Q: The target is translation initiation factor IF-3: MAPVTNNPGGPITIELRVNERIRVPEVRLVGPNGEQVGIVRIEDALRLAQEADLDLVEVAATARPPVCKLMDFGKYKYETAQKARESRRNQTNTVIKEMKLRPKIDPHDYETKKGHVVRFLRAGDKVKITIMFRGREQSRPELGFRLLQRLAEDVSELGFVESSPRQDGRNMIMVLGPHKKKSEARVDVEAEKAKKLAEHEAEQEAERLERAEQLKQFEAERAAGATKKPKGPADNLDPE

The starting minibinder is: SPYDGMSEEEEYNAMITDFLLNIMFGVFAWEIKRAKTKKEKEEIAEHLKEFLKSFPMNDDHKRQAQEVIDLVNQ

Here is the predicted structure of the unmutated complex.
Amino acid sequence: MAPVTNNPGGPITIELRVNERIRVPEVRLVGPNGEQVGIVRIEDALRLAQEADLDLVEVAATARPPVCKLMDFGKYKYETAQKARESRRNQTNTVIKEMKLRPKIDPHDYETKKGHVVRFLRAGDKVKITIMFRGREQSRPELGFRLLQRLAEDVSELGFVESSPRQDGRNMIMVLGPHKKKSEARVDVEAEKAKKLAEHEAEQEAERLERAEQLKQFEAERAAGATKKPKGPADNLDPE
Amino acid sequence: SPYDGMSEEEEYNAMITDFLLNIMFGVFAWEIKRAKTKKEKEEIAEHLKEFLKSFPMNDDHKRQAQEVIDLVNQ
């Protein structure tokens, strides 16, 4: 039985300060991919977060200076809560296949390993992929990261990155989760159809509203005796 | 799973704690590698030990903490 624990020196639910709630003059900043940016002024850290469309999250208030990380904290919290909720459903059905690779894998062995990953993901299994560094390879972690990124991209239709690549001693570990199990294949197809229908309906509604607004503006300009100066339907610079 | 037998809230807090600890292990390792003297490295390692007193740690966390501390001798 795991112990029932909250950190006795902290709040019952862990809450971290974000963005403007961080009230210190300087922080040690960690980038979204673990980059050690160094000690920066709070104003510069907030600017960097805003420019990257990320949050500045105070991960260690008691450090000197406090340590902050750039990340999408709302997404992280949501995904972590979902993992905790789903862990009970998945305990009876969780199967994790392990796969070990070297950072310098030849093309034939890569394709063989990828084939196994594909088969495991199609079967609804998670795949824990371990890059094993040996000797001088340990000074070249970028080779492992590139290999894992390539594999994740190659199988992206079948699975998603559940745990991003991270160093663990001499190894680098990534976990892939399947998009669907065999029993969920029919549900996925129905969900995709419903999503596409909802997207189509939302696009039609947005198009109707845009046309109605354009017509209203056009009629207002005619009633005022204005020359022909309608706002262009697609000239709005809103990104999509 | 290290989270077996936990409530949903306990598992969520444990995942957050693991996340925070891994960031801090990275920060302390970086600082130790950057330090120029063994005395400075030892001081950083002592700060890590003090920081960790307020966190529940599983066996994996204890092993990782020791790996960071061992960098003092490298």
């Amino acid at each position: 039985m795991a112990p029932v624990t909250n950190n006795p020196g902290g709040p019952i639910t862990i809450e971290l300060r974000v963005n403007e709630r961080i009230r210190v003059p300087e922080v040690r900043l960690v980038g979204p991919n673990g980059e050690q940016v160094g000690i920066v002024r709070i104003e510069d850290a907030l600017r960097l977060a805003q420019e990257a469309d990320l949050d500045l999250v105070e991960v260690a208030a008691t450090a000197r200076p406090p340590v902050c990380k750039l990340m999408d904290f709302g997404k992280y919290k949501y995904e972590t809560a979902q993992k905790a909720r789903e862990s009970r459903r998945n305990q009876t059905n969780t199967v994790i296949k392990e796969m070990k690779l070297r950072p310098k894998i030849d093309p034939h062995d890569y394709e063989t390993k990828k084939g196994h990953v594909v088969r495991f993901l199609r079967a609804g299994d998670k795949v824990k992929i371990t890059i094993m560094f040996r000797g001088r390879e340990q000074s070249r972690p970028e080779l492992g990261f590139r290999l894992l990124q390539r594999l994740a991209e190659d199988v992206s239709e079948l699975g998603f990155v559940e745990s991003s690549p991270r160093q663990d001693g001499r190894n680098m570990i990534m976990v892939l989760g399947p998009h669907k199990k065999k029993s969920e294949a029919r549900v996925d197809v129905e969900a995709e159809k419903a999503k596409k229908l909802a997207e189509h309906e939302a696009e039609q509604e947005a198009e109707r509203l845009e046309r109605a607004e354009q017509l209203k503006q056009f009629e207002a300009e005619r009633a005022a005796g204005a020359t022909k100066k309608p706002k262009g339907p697609a000239d709005n610079l809103d990104p999509e | 799973s290290p989270y077996d037998g936990m409530s949903e809230e306990e598992e969520y807090n444990a995942m957050i704690t693991d996340f925070l600890l891994n960031i801090m292990f990275g920060v302390f390792a970086w600082e130790i590698k950057r330090a120029k003297t063994k005395k400075e490295k030892e001081e950083i390692a002592e700060h890590l030990k003090e920081f960790l007193k307020s966190f529940p740690m599983n066996d994996d966390h204890k092993r990782q903490a020791q790996e960071v501390i061992d960098l003092v001798n490298q």

A: All structures and binding effects discussed here are computed predictions, not measurements.

Q: What does Glu31Ile + Phe51Leu do to the binder?

A: Predicted affinity decreases sharply, so the starting design remains the parent. There, Glu31 forms a salt bridge with target Arg28, and Phe51 rests on target Ala60. The variant cannot be placed reliably. Isoleucine cannot pair with arginine's charge, which may contribute, but the mutations are not separated.

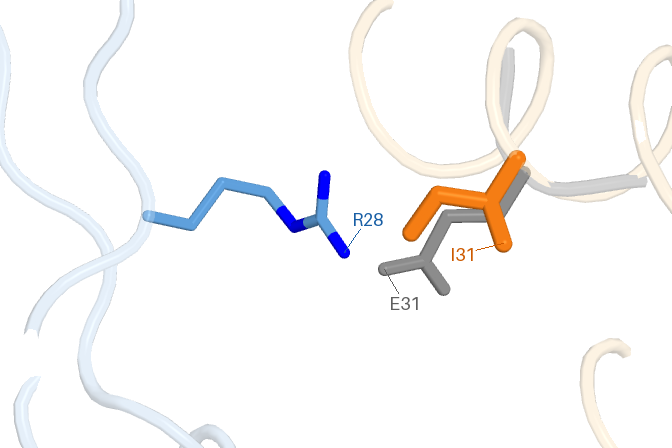
Glu31Ile overlaid on the parent's pose near target Arg28, with the old side chain gray, the new one orange and target residues blue. These views use one predicted model apiece and draw its polar contacts as dashes; the discussion ignores those that don't recur across predictions.

Q: How about Tyr12His + Ile23Phe?

A: There is a large decrease in predicted affinity. In the parent, Tyr12 lies against target Thr80 and Ala81, and Ile23 against target Val59 and Lys69. Now the binder sits differently: His12 grazes target Glu15, while Phe23 meets another patch, including target Phe133, Pro141 and Met172. The ring may be too bulky for the original site, though losing tyrosine could also matter.

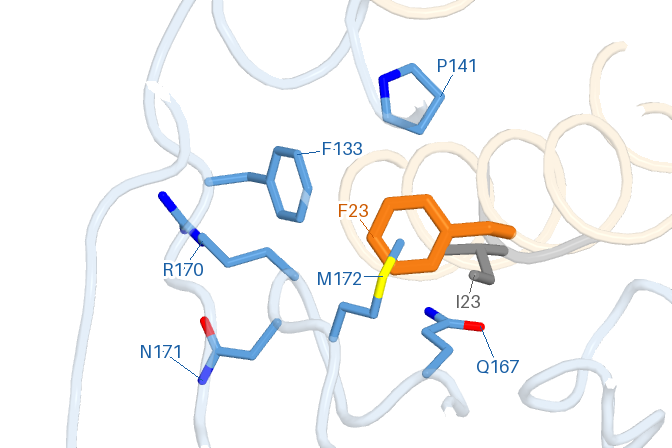
Ile23Phe near target Phe133, Pro141 and Met172, with the parent overlaid on the new pose.

Q: And Glu8Lys + Glu31Asp?

A: Predicted affinity is about the same, and the parent stays. Glu8 touches target Ala84 and pairs with Arg85, whereas Lys8 only brushes target Arg88 in a shifted pose. Asp31 preserves the salt bridge to target Arg28. The charge pair at position 8 therefore seems dispensable.

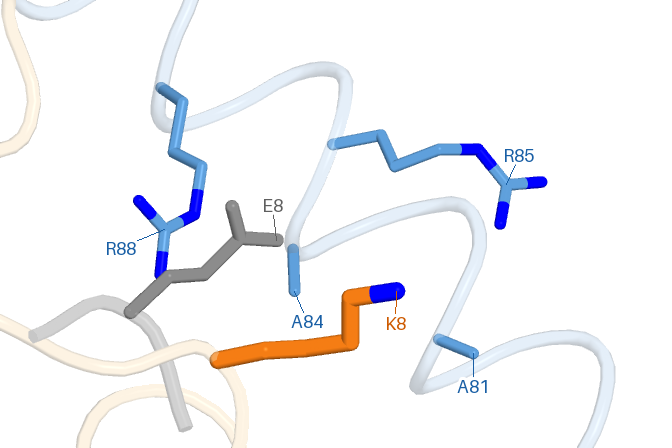
Glu8Lys beside target Ala84, Arg85 and Arg88.

Q: What happens with Ile23Leu + Phe51Asn?

A: Predicted affinity decreases greatly. Leu23 still meets target Val59 and Lys69 and adds Val30, while Asn51 trades target Ala60 for hydrogen bonds to Thr62 and the Ala63 backbone. Elsewhere, binder Asn13 loses its hydrogen bond to the target's Ile14 backbone, and binder Met24 leaves target Val67. Those losses may outweigh the gains.

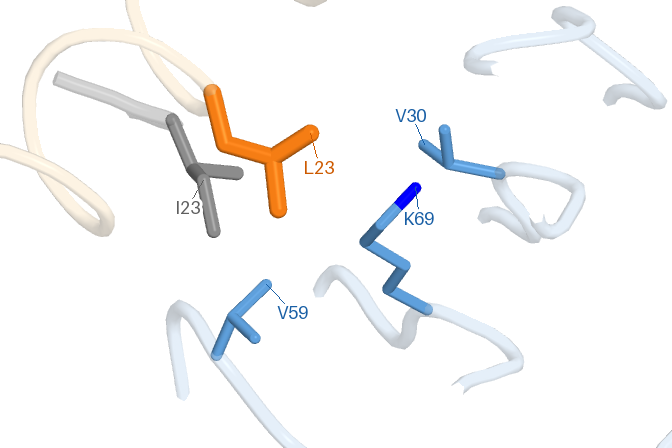
Ile23Leu among target Val30, Val59 and Lys69.

Q: What about Asn13Phe + Val27Tyr?

A: The pair brings a steep decrease in predicted affinity, with no dependable pose. The parent's Asn13 hydrogen-bonds to the target backbone at Ile12 and Ile14, which a phenylalanine side chain cannot do. Tyrosine may also crowd the spot where Val27 meets target Arg28 and Val67.

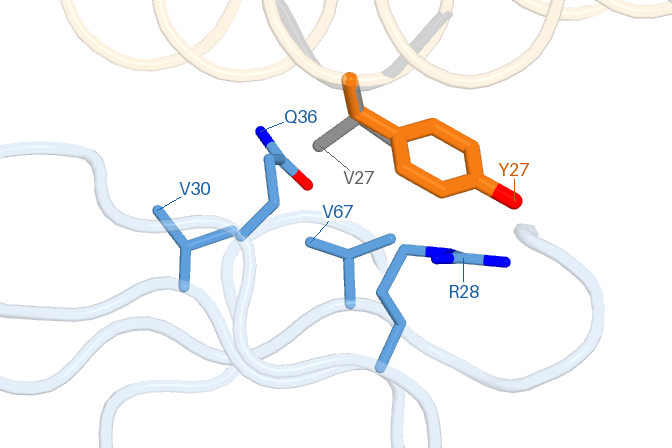
Val27Tyr overlaid on the parent's pose near target Arg28 and Val67.

Q: How does Glu10Asn + Ser54Met fare?

A: It leaves predicted affinity essentially unchanged and is not kept. Position 10 makes no consistent target contact with either side chain. Met54 reaches target Ala2, where serine had no stable partner, but that contact appears to add little.

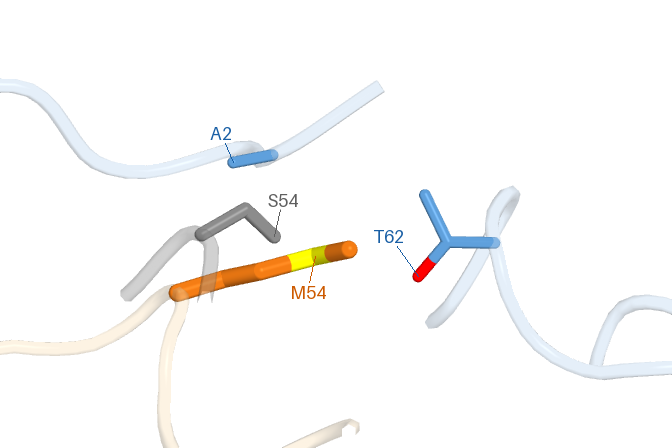
Ser54Met with target Ala2 and Thr62.

Q: And Glu10Lys + Ile23Met?

A: Predicted affinity decreases substantially. Position 10 still lacks a steady partner. Met23 keeps target Lys69 but exchanges Val59 for Val30, and binder Val27 comes away from target Arg28. Flexible methionine may fit these strands less well than branched isoleucine, although the charge reversal could contribute.

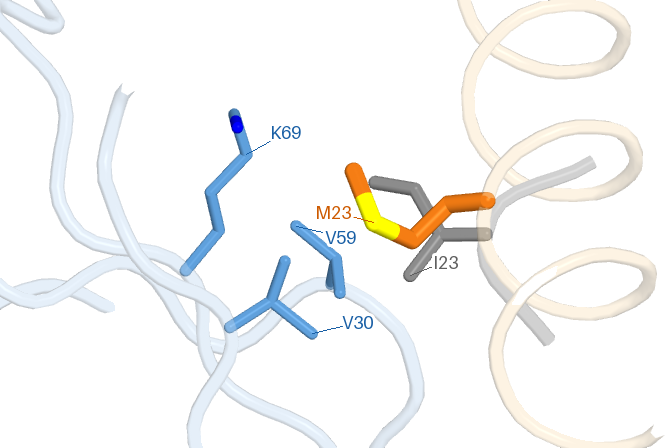
Ile23Met among target Val30, Val59 and Lys69.

Q: What does Asn22His + Ile23Lys give?

A: A large decrease in predicted affinity, and the binder's placement becomes uncertain. Asn22 has no stable target contact to lose, which makes Lys23 the likelier cause: it would put a positive charge where isoleucine lies against target Val59 and the positively charged Lys69.

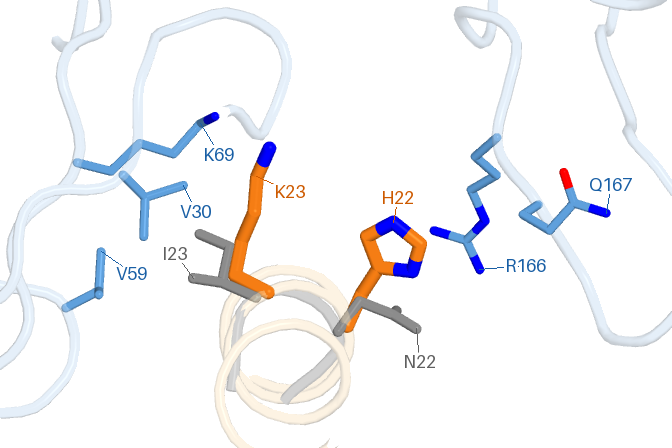
Asn22His + Ile23Lys overlaid on the parent's pose near target Val59, Lys69 and Arg166.

Q: What about Tyr12Thr alone?

A: Predicted affinity decreases. Tyrosine's broad ring covers Thr80 and Ala81 on the target helix, while threonine only skims them and Ala84. Despite a new backbone hydrogen bond between binder Met6 and target Arg88, the smaller side chain seems to leave useful packing unfilled.

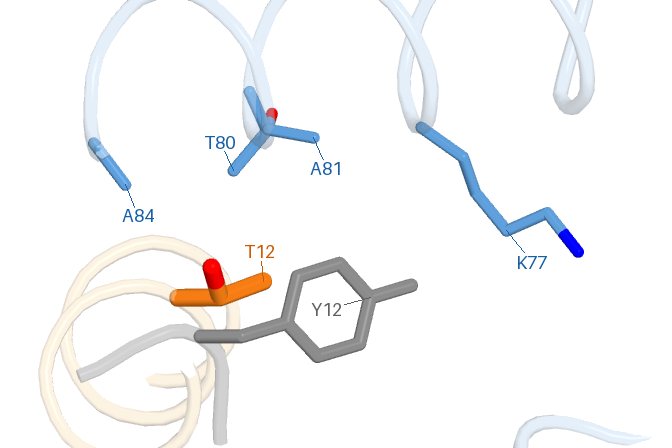
Tyr12Thr beside target Thr80, Ala81 and Ala84.

Q: And Met24Leu?

A: This mutation decreases predicted affinity. Met24 spans target Ala60 and Val67, but leucine retains only Ala60. Both side chains are hydrophobic, so methionine's longer reach is probably what counts.

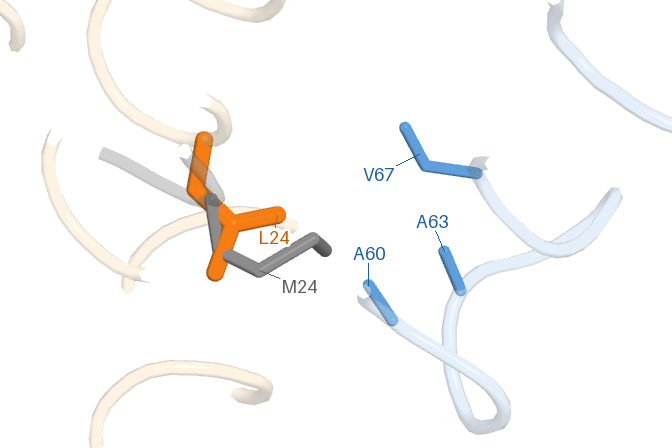
Met24Leu near target Ala60, Ala63 and Val67.

Q: How does Glu9Asp + Trp30Leu compare?

A: Predicted affinity decreases sharply, and no trustworthy pose emerges. In the parent, Glu9 hydrogen-bonds to target Thr13, and Trp30 leans on target Gln36. Both replacements are smaller and might fall short of these loops, but their separate effects are unknown.

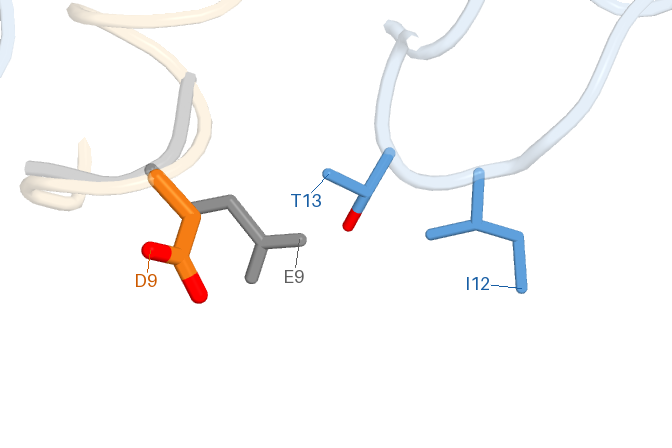
Glu9Asp overlaid on the parent's pose near target Ile12 and Thr13.

Q: What happens with Leu20Gln?

A: Predicted affinity increases, and this design becomes the parent. Leu20 makes hydrophobic contact with target Leu16 and Val59, whereas Gln20 hydrogen-bonds to the Val59 backbone. Its amide plausibly satisfies an available polar group on that strand. Nearby, binder Ile16 gains target Leu16 and binder Phe19 gains target Val59, apparently taking over leucine's packing, although binder Val27 loses target Val67.

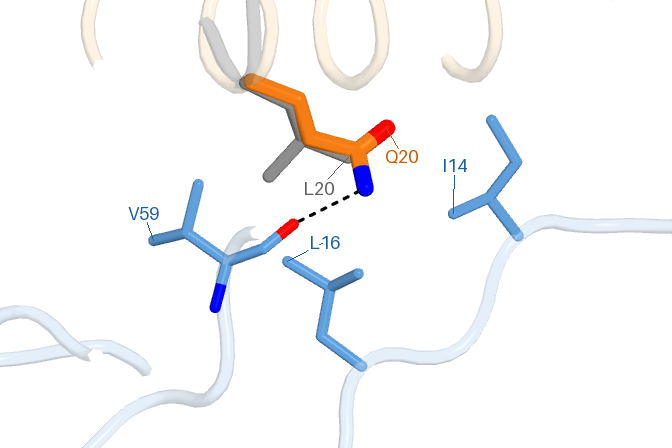
Leu20Gln near target Ile14, Leu16 and Val59, with the previous parent overlaid on the new pose.

Q: On that parent, what does Ile23Ser do?

A: It decreases predicted affinity. Serine hardly reaches target Val59 and gives up Lys69. As a lone mutation, it suggests that position 23 needs hydrophobic bulk, while the earlier pairs hint that shape matters too.

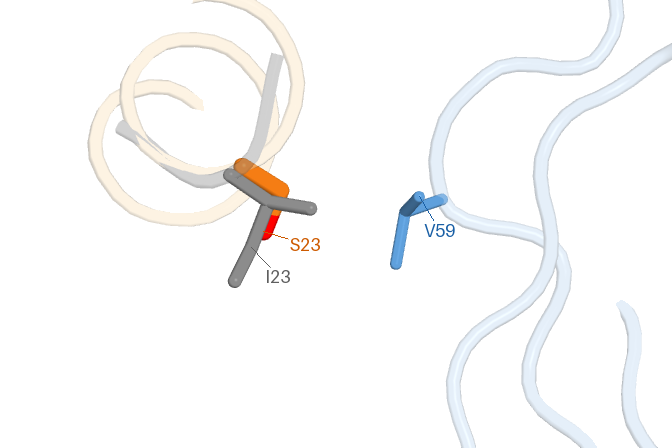
Ile23Ser beside target Val59, with the parent overlaid on the new pose.

Q: And Asp4Glu + Ile16Phe?

A: Predicted affinity decreases by a wide margin. Position 4, in a binder loop, loses only a glancing contact with target Gln91. Phe16 keeps target Leu16 and Tyr76 but loses Ile14. The pose shifts, and binder Asn13 no longer bonds to the target backbone at Ile12 and Ile14. The larger ring may be prying the binder away from that loop.

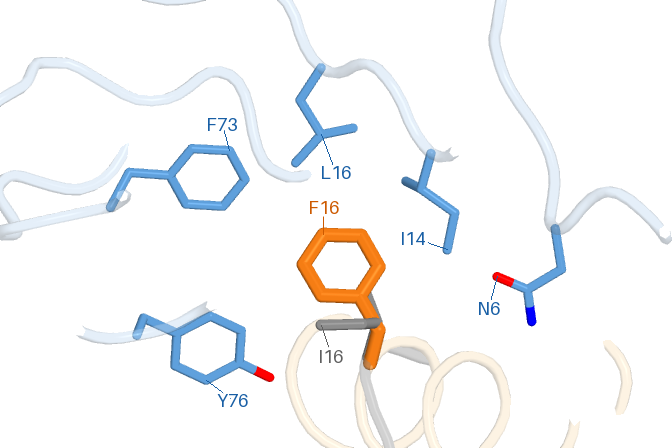
Ile16Phe near target Ile14, Leu16 and Tyr76, with the parent overlaid on the new pose.

Q: What about Glu9Leu + Glu10Ile?

A: Predicted affinity holds roughly level, so the parent is retained. Glu9 has no consistent contact in this parent, while Leu9 settles against target Pro11, Ile12 and Thr13. However, position 10 loosens its contact with target Pro11, and the shifted pose brings binder Arg34 near target Arg28. Repulsion there may offset the added packing.

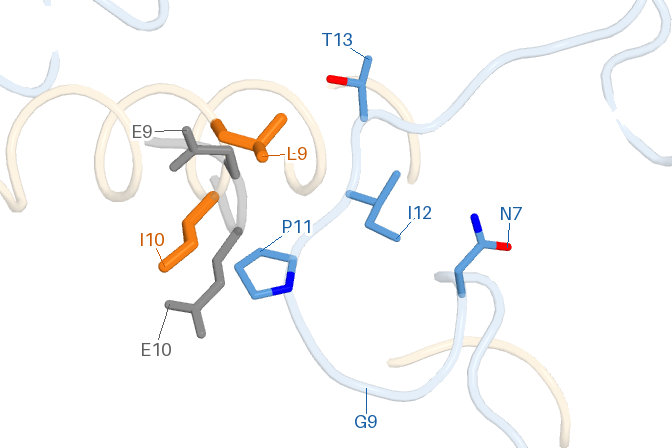
Glu9Leu + Glu10Ile beside target Pro11, Ile12 and Thr13.

Q: How does Glu11Ile + Ile16Val fare?

A: Predicted affinity increases, and both mutations are kept. Glu11 touches target Ala84 and hydrogen-bonds to Ser87; Ile11 gives up that bond and lies along Ala84, Ser87 and Arg88 of the target helix. Val16 keeps target Ile14 but loses Leu16 and Tyr76. Broader nonpolar contact at position 11 could explain the gain, but neither mutation is tested alone.

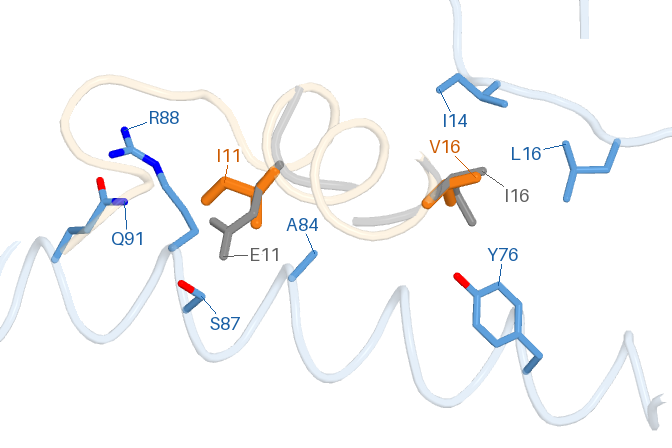
Glu11Ile + Ile16Val with target Ile14, Ala84, Ser87 and Arg88.

Q: Which design ranks highest overall?

A: The one carrying Glu11Ile + Ile16Val + Leu20Gln, with a confidently modelled interface and predicted affinity far above the starting design's: SPYDGMSEEEIYNAMVTDFQLNIMFGVFAWEIKRAKTKKEKEEIAEHLKEFLKSFPMNDDHKRQAQEVIDLVNQ

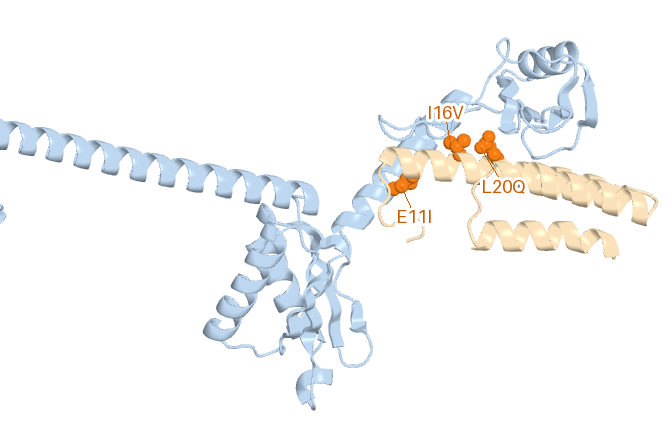
The final complex, with the target pale blue, the binder pale orange and side chains that differ from the start as orange spheres.

Q: What does this target want from a binder?

A: The predictions favor an interface carried mostly by the binder's first helix. Against the target's helix, they favor a large aromatic at position 12 and, tentatively, a hydrophobic residue at 11. Against its strands, they favor branched isoleucine at 23 and long methionine at 24. Amides suit the places where target backbone is available, as with binder Asn13 and Gln20. A compact hydrophobic residue at 16 and an acid at 31, facing target Arg28, also appear useful, though that evidence comes from paired mutations.

The predictions argue against shortening binder positions 12, 23 or 24. Less certainly, they disfavor aromatic rings at 13, 16, 23 or 27, a positive charge at 23, and giving up the rings of Trp30 or Phe51.